The target is a RidA family protein from Bacteroidota. Its binding site combines a helical face, neighbouring strands and two loops.

Target sequence: MSDQINYINPEGLFKSPAFSQAVTVQGKGKTIYIGGQNAADAEAKLVGCDDIGKQTEQAMKNIQLILEACGAGFQHLVKMTIFMVDGQDVMKGFEASQKFLGQSKNPPAVSVVKVAALGRPEYLVEIEGIAFLPE

Starting binder, a nanobody: QVQLVESGGGLVQPGGSLRLSCAASGFTFRVVVMNWYRQVPGQGLEWVTSIGNGGNILYADSVKGRFTVSRDNPKSTVSLQMNSLKPEDTGVYYCMAHLSWGLLFLHWGQGTQVTVSS

The two are predicted to dock like this:
Amino acid sequence: MSDQINYINPEGLFKSPAFSQAVTVQGKGKTIYIGGQNAADAEAKLVGCDDIGKQTEQAMKNIQLILEACGAGFQHLVKMTIFMVDGQDVMKGFEASQKFLGQSKNPPAVSVVKVAALGRPEYLVEIEGIAFLPE
Amino acid sequence: QVQLVESGGGLVQPGGSLRLSCAASGFTFRVVVMNWYRQVPGQGLEWVTSIGNGGNILYADSVKGRFTVSRDNPKSTVSLQMNSLKPEDTGVYYCMAHLSWGLLFLHWGQGTQVTVSS
């Protein structure tokens, strides 16, 4: 375990093996700020019209490409934020993400926010993140 | 339609054992985090243990070494083996499910009574 990254789950807050309440990062390394990803492919075409599962899968593929370009993987995530259009089936979106995330012993901090709409009306999900690659 | 139903509670003497079971239906069991909580008389709701969808496990300090949680994804069940029971383990035990995307898809069972008394 790197002493540069600490996963903080204080007494008095809900505890879960699936997410951390906070993650602290200190020392030398590369901090990666991942812009919000929607279900747009390399040609900016929508993937998975009206399908939160397919849209989540594409958003996760985009995040995977970004991480790989930075020399990182999903295990380096320290923060993940998911924006989901209200009314969508959370379980279908979550299931689609699982092939990328799996179970981590040191999970990131996670936020999920339901929104009225995203940048294009066809987008049902947007996922952003922060990763850290220690030196 | 989402249901979590606990069973296996009862009256047991100190030092005894019980095995609780939680049967799940109406959702994709293999992807959720499963938890056991207990409502102890005179105290609030207390977290006991969690088992993630990948099998990683956390225990409260008060039960480590005595309790063992397990899950059977094909049968959509989570179990809690409770050994070396103490009177302070008395309470209503609830299973609870949530996603690793925070406390979304938060569902509780109805509870099963465990009484440890001579």
């Amino acid at each position: 375990m790197s002493d540069q990254i600490n996963y903080i789950n204080p007494e008095g807050l809900f505890k879960s093996p699936a997410f951390s309440q906070a993650v602290t990062v200190q020392g030398k390394g590369k901090t990666i700020y991942i812009g919000g990803q929607n279900a747009a492919d390399a040609e900016a075409k929508l993937v998975g019209c009206d399908d939160i599962g397919k849209q989540t899968e594409q958003a996760m593929k985009n995040i995977q490409l970004i991480l790989e370009a930075c020399g990182a993987g999903f295990q380096h995530l320290v923060k993940m934020t998911i924006f989901m259009v209200d009314g969508q089936d959370v379980m279908k979106g979550f299931e689609a993400s699982q092939k990328f995330l799996g179970q981590s012993k040191n999970p990131p901090a996670v936020s999920v926010v339901k929104v009225a709409a995203l940048g294009r009306p066809e987008y049902l999900v947007e996922i952003e993140g922060i990763a850290f690659l220690p030196e | 339609q989402v249901q979590l139903v606990e069973s296996g509670g009862g009256l047991v003497q100190p030092g005894g054992s019980l095995r609780l079971s939680c049967a799940a239906s109406g959702f994709t069991f293999r992807v959720v985090v499963m938890n056991w909580y207990r409502q102890v008389p005179g105290q609030g709701l207390e977290w006991v243990t969690s088992i993630g969808n990948g099998g990683n496990i956390l225990y409260a300090d008060s039960v480590k070494g005595r309790f063992t949680v397990s899950r059977d994804n094909p049968k959509s069940t989570v179990s809690l083996q409770m050994n070396s029971l103490k009177p302070e383990d008395t309470g209503v035990y609830y299973c609870m499910a949530h996603l690793s995307w925070g406390l979304l898809f938060l569902h509780w069972g109805q509870g099963t009574q465990v009484t440890v008394s001579s």

All structures and binding effects here, however plausible, are computed rather than measured. Numbering is sequential along each chain, and residues belong to the binder unless marked as the target's. Each mutant is compared with the template, the best design so far.

## Position 58

Framework L58 rests on target P17. Would L58->I make the binder bind any differently?

No, predicted binding is essentially the same, so the template stays. I58 touches target K15, S16 and P17, suggesting that either isomer can cover this loop.

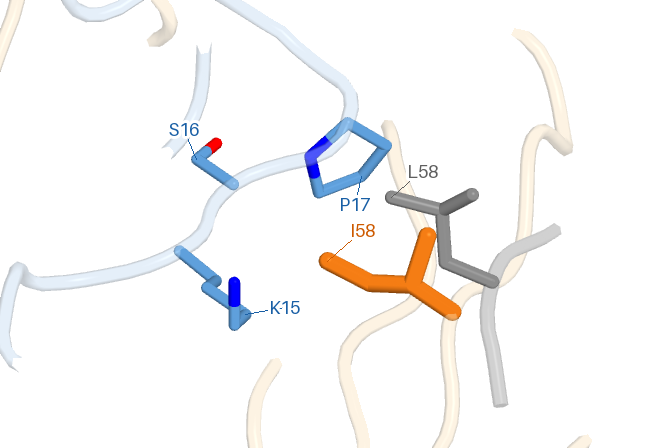
L58->I beside target K15, S16 and P17, with the old side chain gray, the new one orange and target residues blue. Dashes in these pictures mark polar contacts in a single prediction; the text goes by what most predictions agree on, which may be fewer bonds.

## Positions 52 and 54

In CDR2, G52 grazes target P17, and the G54 backbone hydrogen-bonds to target Q103. Would you expect G52->R + G54->D to help engagement?

No, modelled engagement seems unaffected, and neither is kept. R52 contacts target P17 and A18 and bonds to the backbone of target P17 and S104, while D54 loses the bond to target Q103. These changes may cancel.

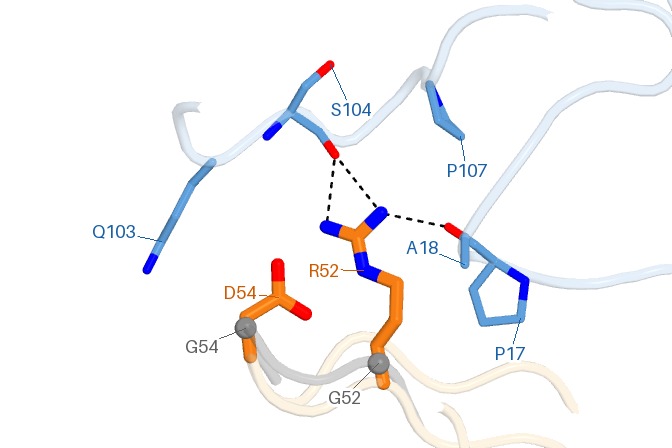
G52->R + G54->D with target P17, A18, Q103 and S104.

## Position 54

Should we expect G54->N, at the glycine bonded to target Q103, to leave binding intact or change it?

It changes predicted binding for the better, and this mutant becomes the template. N54 hydrogen-bonds to the backbone of target P17 and S104, and N56 to that of target K105. A neutral amide probably suits these exposed loop backbones.

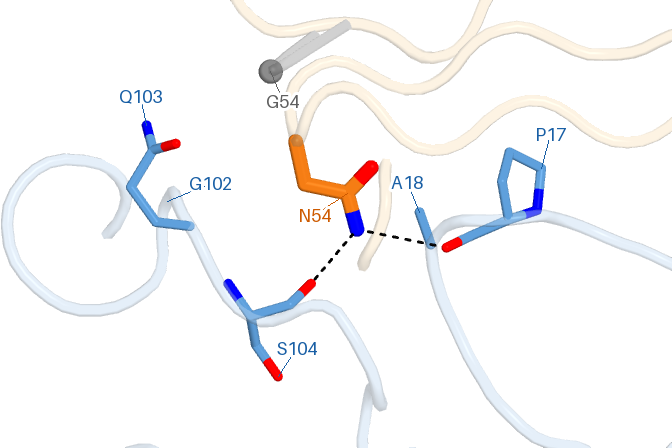
G54->N with target P17, Q103 and S104.

## Positions 27 and 33

In CDR1, F27 skims target M91 and V33 sits against target P17. If the template acquires F27->K + V33->I, which way would binding move?

Sharply downward, in the prediction. I33 adds target A18, but K27 has no stable partner and T28 loses its hydrogen bond to target E95. Removing the aromatic ring may unsettle CDR1, though either substitution could be responsible.

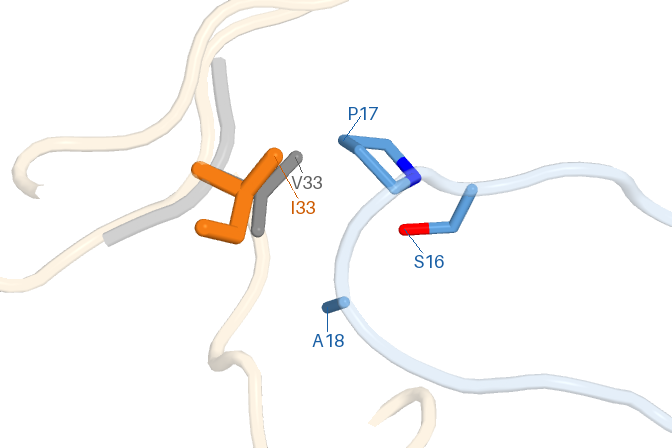
V33->I with target S16, P17 and A18.

## Positions 31 and 100

V31 touches target F94 and Q98, while S100 in CDR3 touches target A18 and F94. Is V31->L + S100->A a gain, a loss or neutral for binding?

Neutral, as computed, so the template stands. L31 meets target M91, F94 and E95, and A100 retains target F94. Target E95 trades its bond with T28 for a salt bridge with R30, perhaps an even exchange.

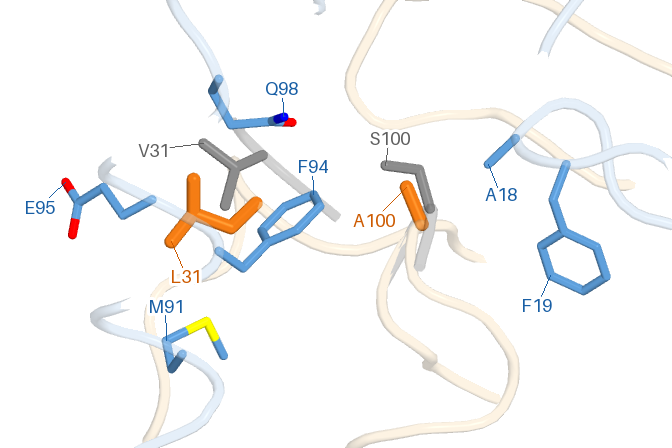
V31->L + S100->A with target A18, M91, F94 and E95.

## Positions 58 and 103

L58 now lies along target K15, S16 and P17, and L103 in CDR3 meets target F14. Would L58->V + L103->F alter binding?

Yes, this mutant is predicted to bind more weakly. F103 adds target F19, but V58 scarcely reaches target P17. Valine may be too short to cover the loop.

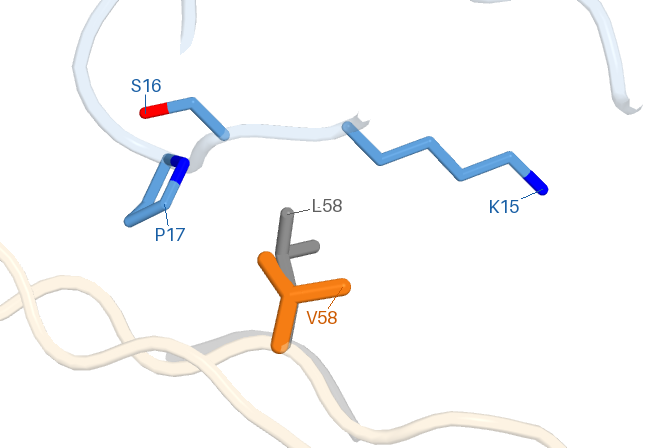
L58->V with target K15, S16 and P17.

## Positions 99 and 105

In CDR3, L99 contacts target M91 and F94, and F105 contacts target M91. Would you expect L99->I + F105->W to help engagement?

Yes, it is predicted to help, and both enter the template. I99 keeps only target F94, while W105 lies on target M91. The broader ring may cover the methionine better, but the two effects cannot be separated.

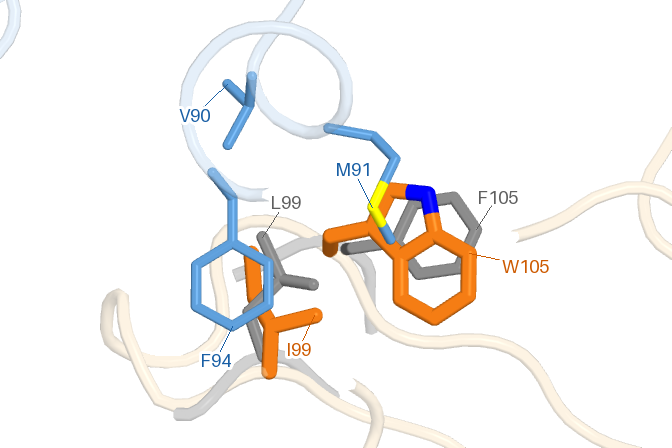
L99->I + F105->W with target V90, M91 and F94.

## Positions 28 and 52

T28 hydrogen-bonds to target E95, and G52 brushes target P17. Should T28->Y + G52->W leave binding intact or change it?

It changes modelled binding for the worse. W52 contacts target P17 and A18, but Y28 touches target E95 without bonding, and N54 loses its bond to target P17. The added bulk may not repay those polar losses.

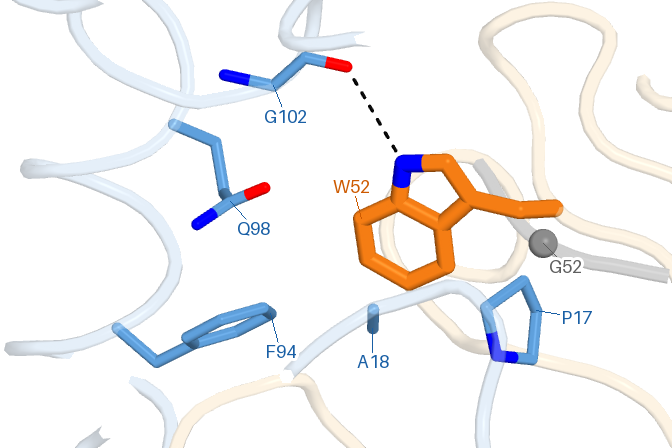
G52->W with target P17, A18, F94 and Q98.

## Position 103

L103 leans on target F14. If the template acquires L103->F alone, where would binding move?

Probably nowhere: the prediction stays flat, and leucine remains. F103 touches the same target residue. This points to L58->V as the likelier cause of the earlier loss, although the template has since changed.

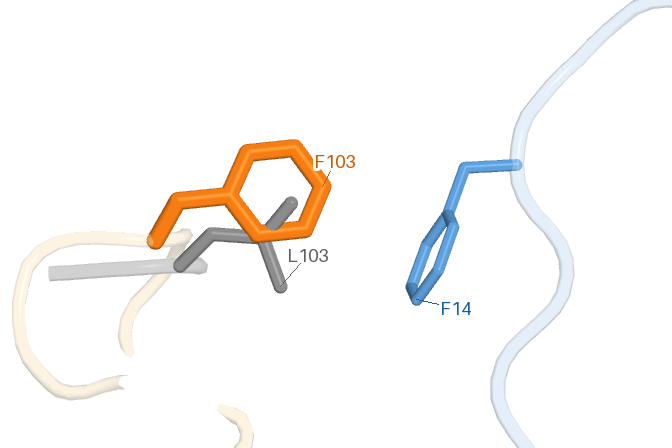
L103->F with target F14.

## Positions 33 and 55

V33 contacts target P17, while G55 in CDR2 has no lasting partner. Is V33->L + G55->F a gain, a loss or neutral?

A predicted loss. L33 adds target A18 and F55 finds no steady contact, while N54 and N56 lose their bonds to the backbone of target P17 and K105. Either larger side chain might displace CDR2.

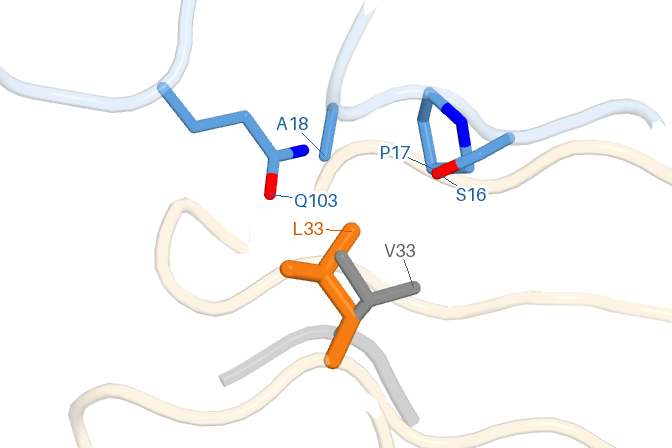
V33->L with target S16, P17, A18 and Q103.

## Positions 31 and 53

V31 touches target F94 and Q98, and N53 in CDR2 hydrogen-bonds to that same glutamine. Would V31->L + N53->G make binding any different?

Yes, predicted binding is stronger, and both are carried forward. L31 adds target E95 and framework W47 reaches target K15, although G53 has no stable contact and N54 loses its bond to target P17. Glycine may let the loops settle around the larger leucine, but it is not tested alone.

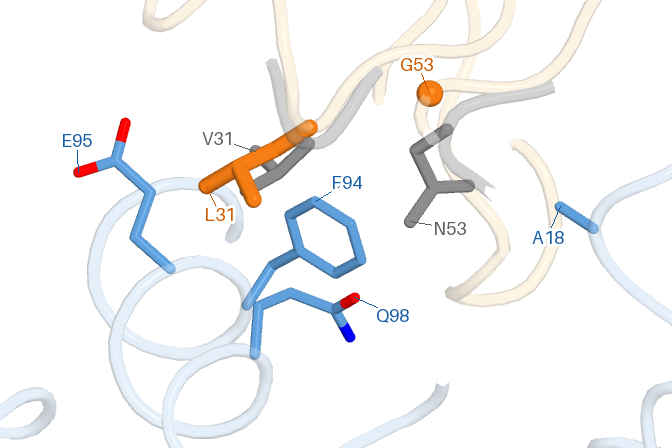
V31->L + N53->G with target F94, E95 and Q98.

## Position 100

S100 now rests on target A18. Would you expect S100->A to help engagement?

No, computed engagement seems unaffected, and the template stays. A100 gains target F94 as L31 loses it, which suggests a trade and little need for the serine hydroxyl.

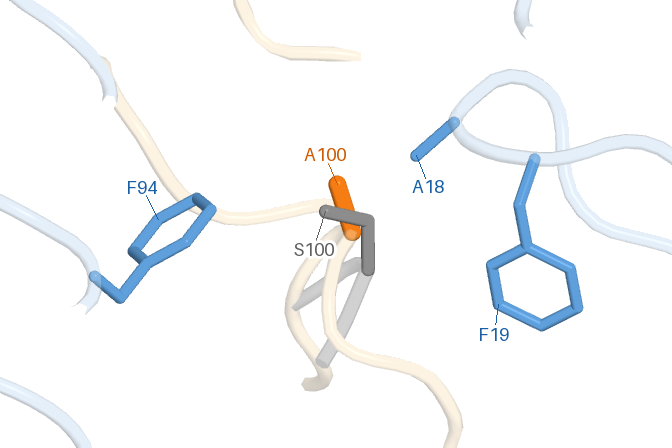
S100->A with target A18, F19 and F94.

## Positions 100 and 104

S100 touches target A18, and L104 in CDR3 spans target V90, V112 and K114. Should S100->A + L104->A leave binding intact or change it?

It changes predicted binding for the better, giving a new template. A100 meets target A18 and F94, and A104 keeps only target V112. Since S100->A alone is neutral, L104->A appears decisive, at least alongside it. A smaller side chain may let CDR3 seat more comfortably.

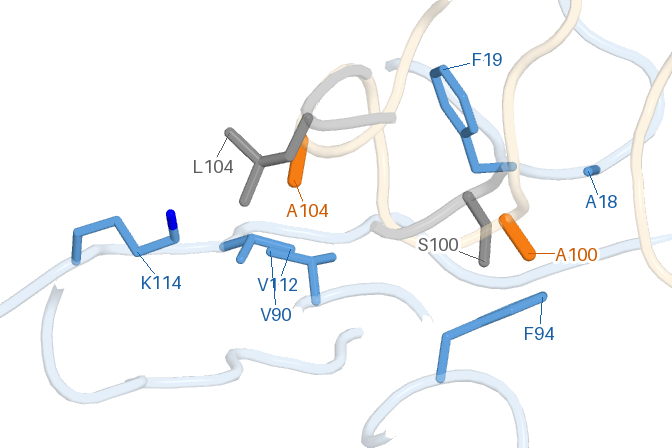
S100->A + L104->A with target A18, V90, F94, V112 and K114.

## Positions 33 and 99

V33 sits on target P17 and I99 on target F94. With V33->T + I99->L, which way would binding move?

Downward, according to the prediction. T33 keeps target P17 and L99 regains target M91, so the contacts do not explain the drop. A hydroxyl may suit the proline ring poorly, or isoleucine's shape may matter.

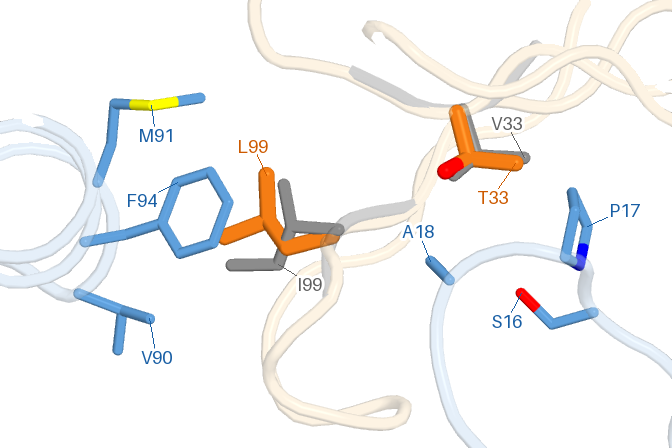
V33->T + I99->L with target P17, M91 and F94.

## Positions 56 and 103

N56 lightly touches target P17, S104 and K105, while L103 covers target F14. Is N56->G + L103->G a gain, a loss or neutral?

A computed loss. G56 only grazes target P17, G103 leaves target F14, and W101 loses target S97. Uncovering the phenylalanine is a plausible cause, though either glycine could also loosen its loop.

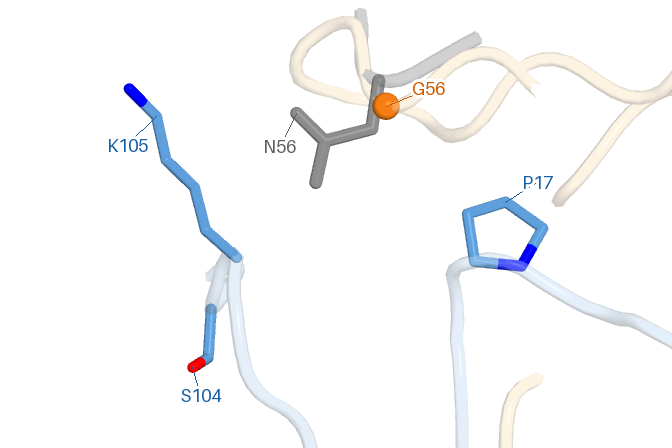
N56->G with target P17, S104 and K105.

## Positions 51 and 105

I51 in CDR2 just reaches target P17, and W105 lies against target M91. Would I51->M + W105->R alter binding?

Yes, predicted binding is far weaker. M51 remains marginal, while R105 leaves target M91 for a faint contact with target D89, and A104 loses target V112. A charged side chain probably cannot replace the ring on this nonpolar patch.

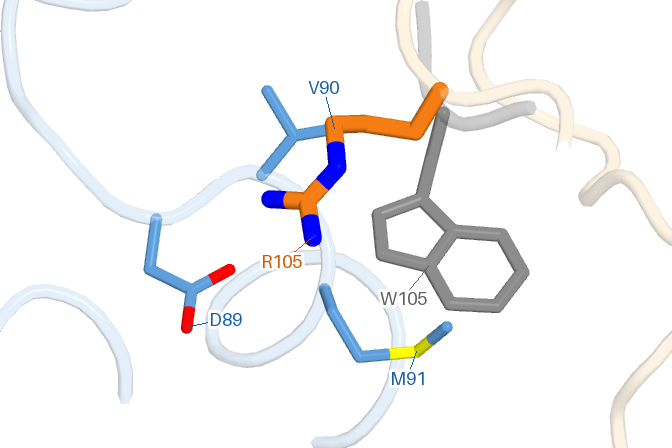
W105->R with target D89, V90 and M91.

## Positions 52 and 99

G52 skims target P17, and I99 contacts target F94. Would you expect G52->K + I99->M to help engagement?

No, it is predicted to hinder engagement severely. K52 bonds to the backbone of target P17 and M99 spreads over target V90, M91 and F94, but N54 loses target Q103 and L58 loses target S16. The contacts do not account for so large a drop; crowding or a partly buried charge might.

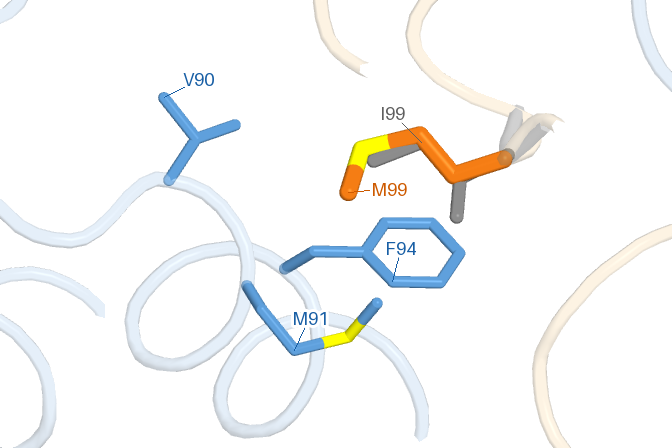
I99->M with target V90, M91 and F94.

## The resulting design

The best design carries V31->L + N53->G + G54->N + L99->I + S100->A + L104->A + F105->W. It is predicted to bind far better than the start, with a confidently modelled interface.

Final sequence: QVQLVESGGGLVQPGGSLRLSCAASGFTFRLVVMNWYRQVPGQGLEWVTSIGGNGNILYADSVKGRFTVSRDNPKSTVSLQMNSLKPEDTGVYYCMAHIAWGLAWLHWGQGTQVTVSS

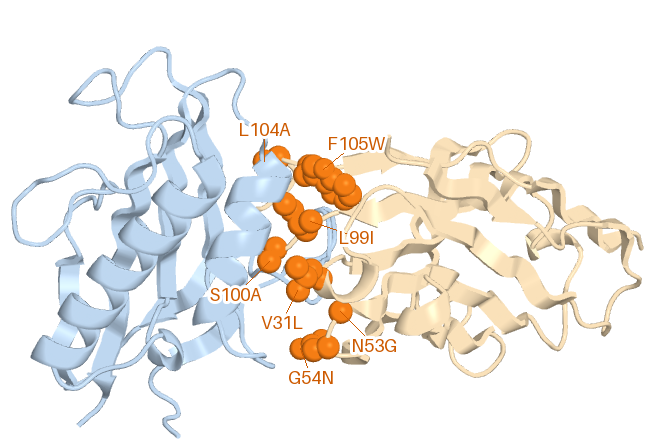
The final complex, with the target pale blue, the binder pale orange and substituted side chains as orange spheres.

The predictions favor a largely nonpolar CDR3. W101, never substituted, sits among target I82, M84, F94 and V112, while H98 hydrogen-bonds to target S16. Around them, the preferred pattern is isoleucine at 99 on target F94, an aromatic ring at 105 on target M91, leucine or phenylalanine at 103 on target F14, and small residues at 100 and 104.

Near target P17, they favor valine at 33, leucine or isoleucine at 58, and asparagine at 54. Along the helix, they favor T28 bonding to target E95, and L31 paired with G53.

Mutants with a charge at 27 or 105, a replacement for V33, or shortened side chains at 58 or 103 are all predicted to bind more weakly, though each warning comes from paired substitutions. No mutant that enlarges G52 improves on its template. Fit appears to matter more to this target than extra contacts.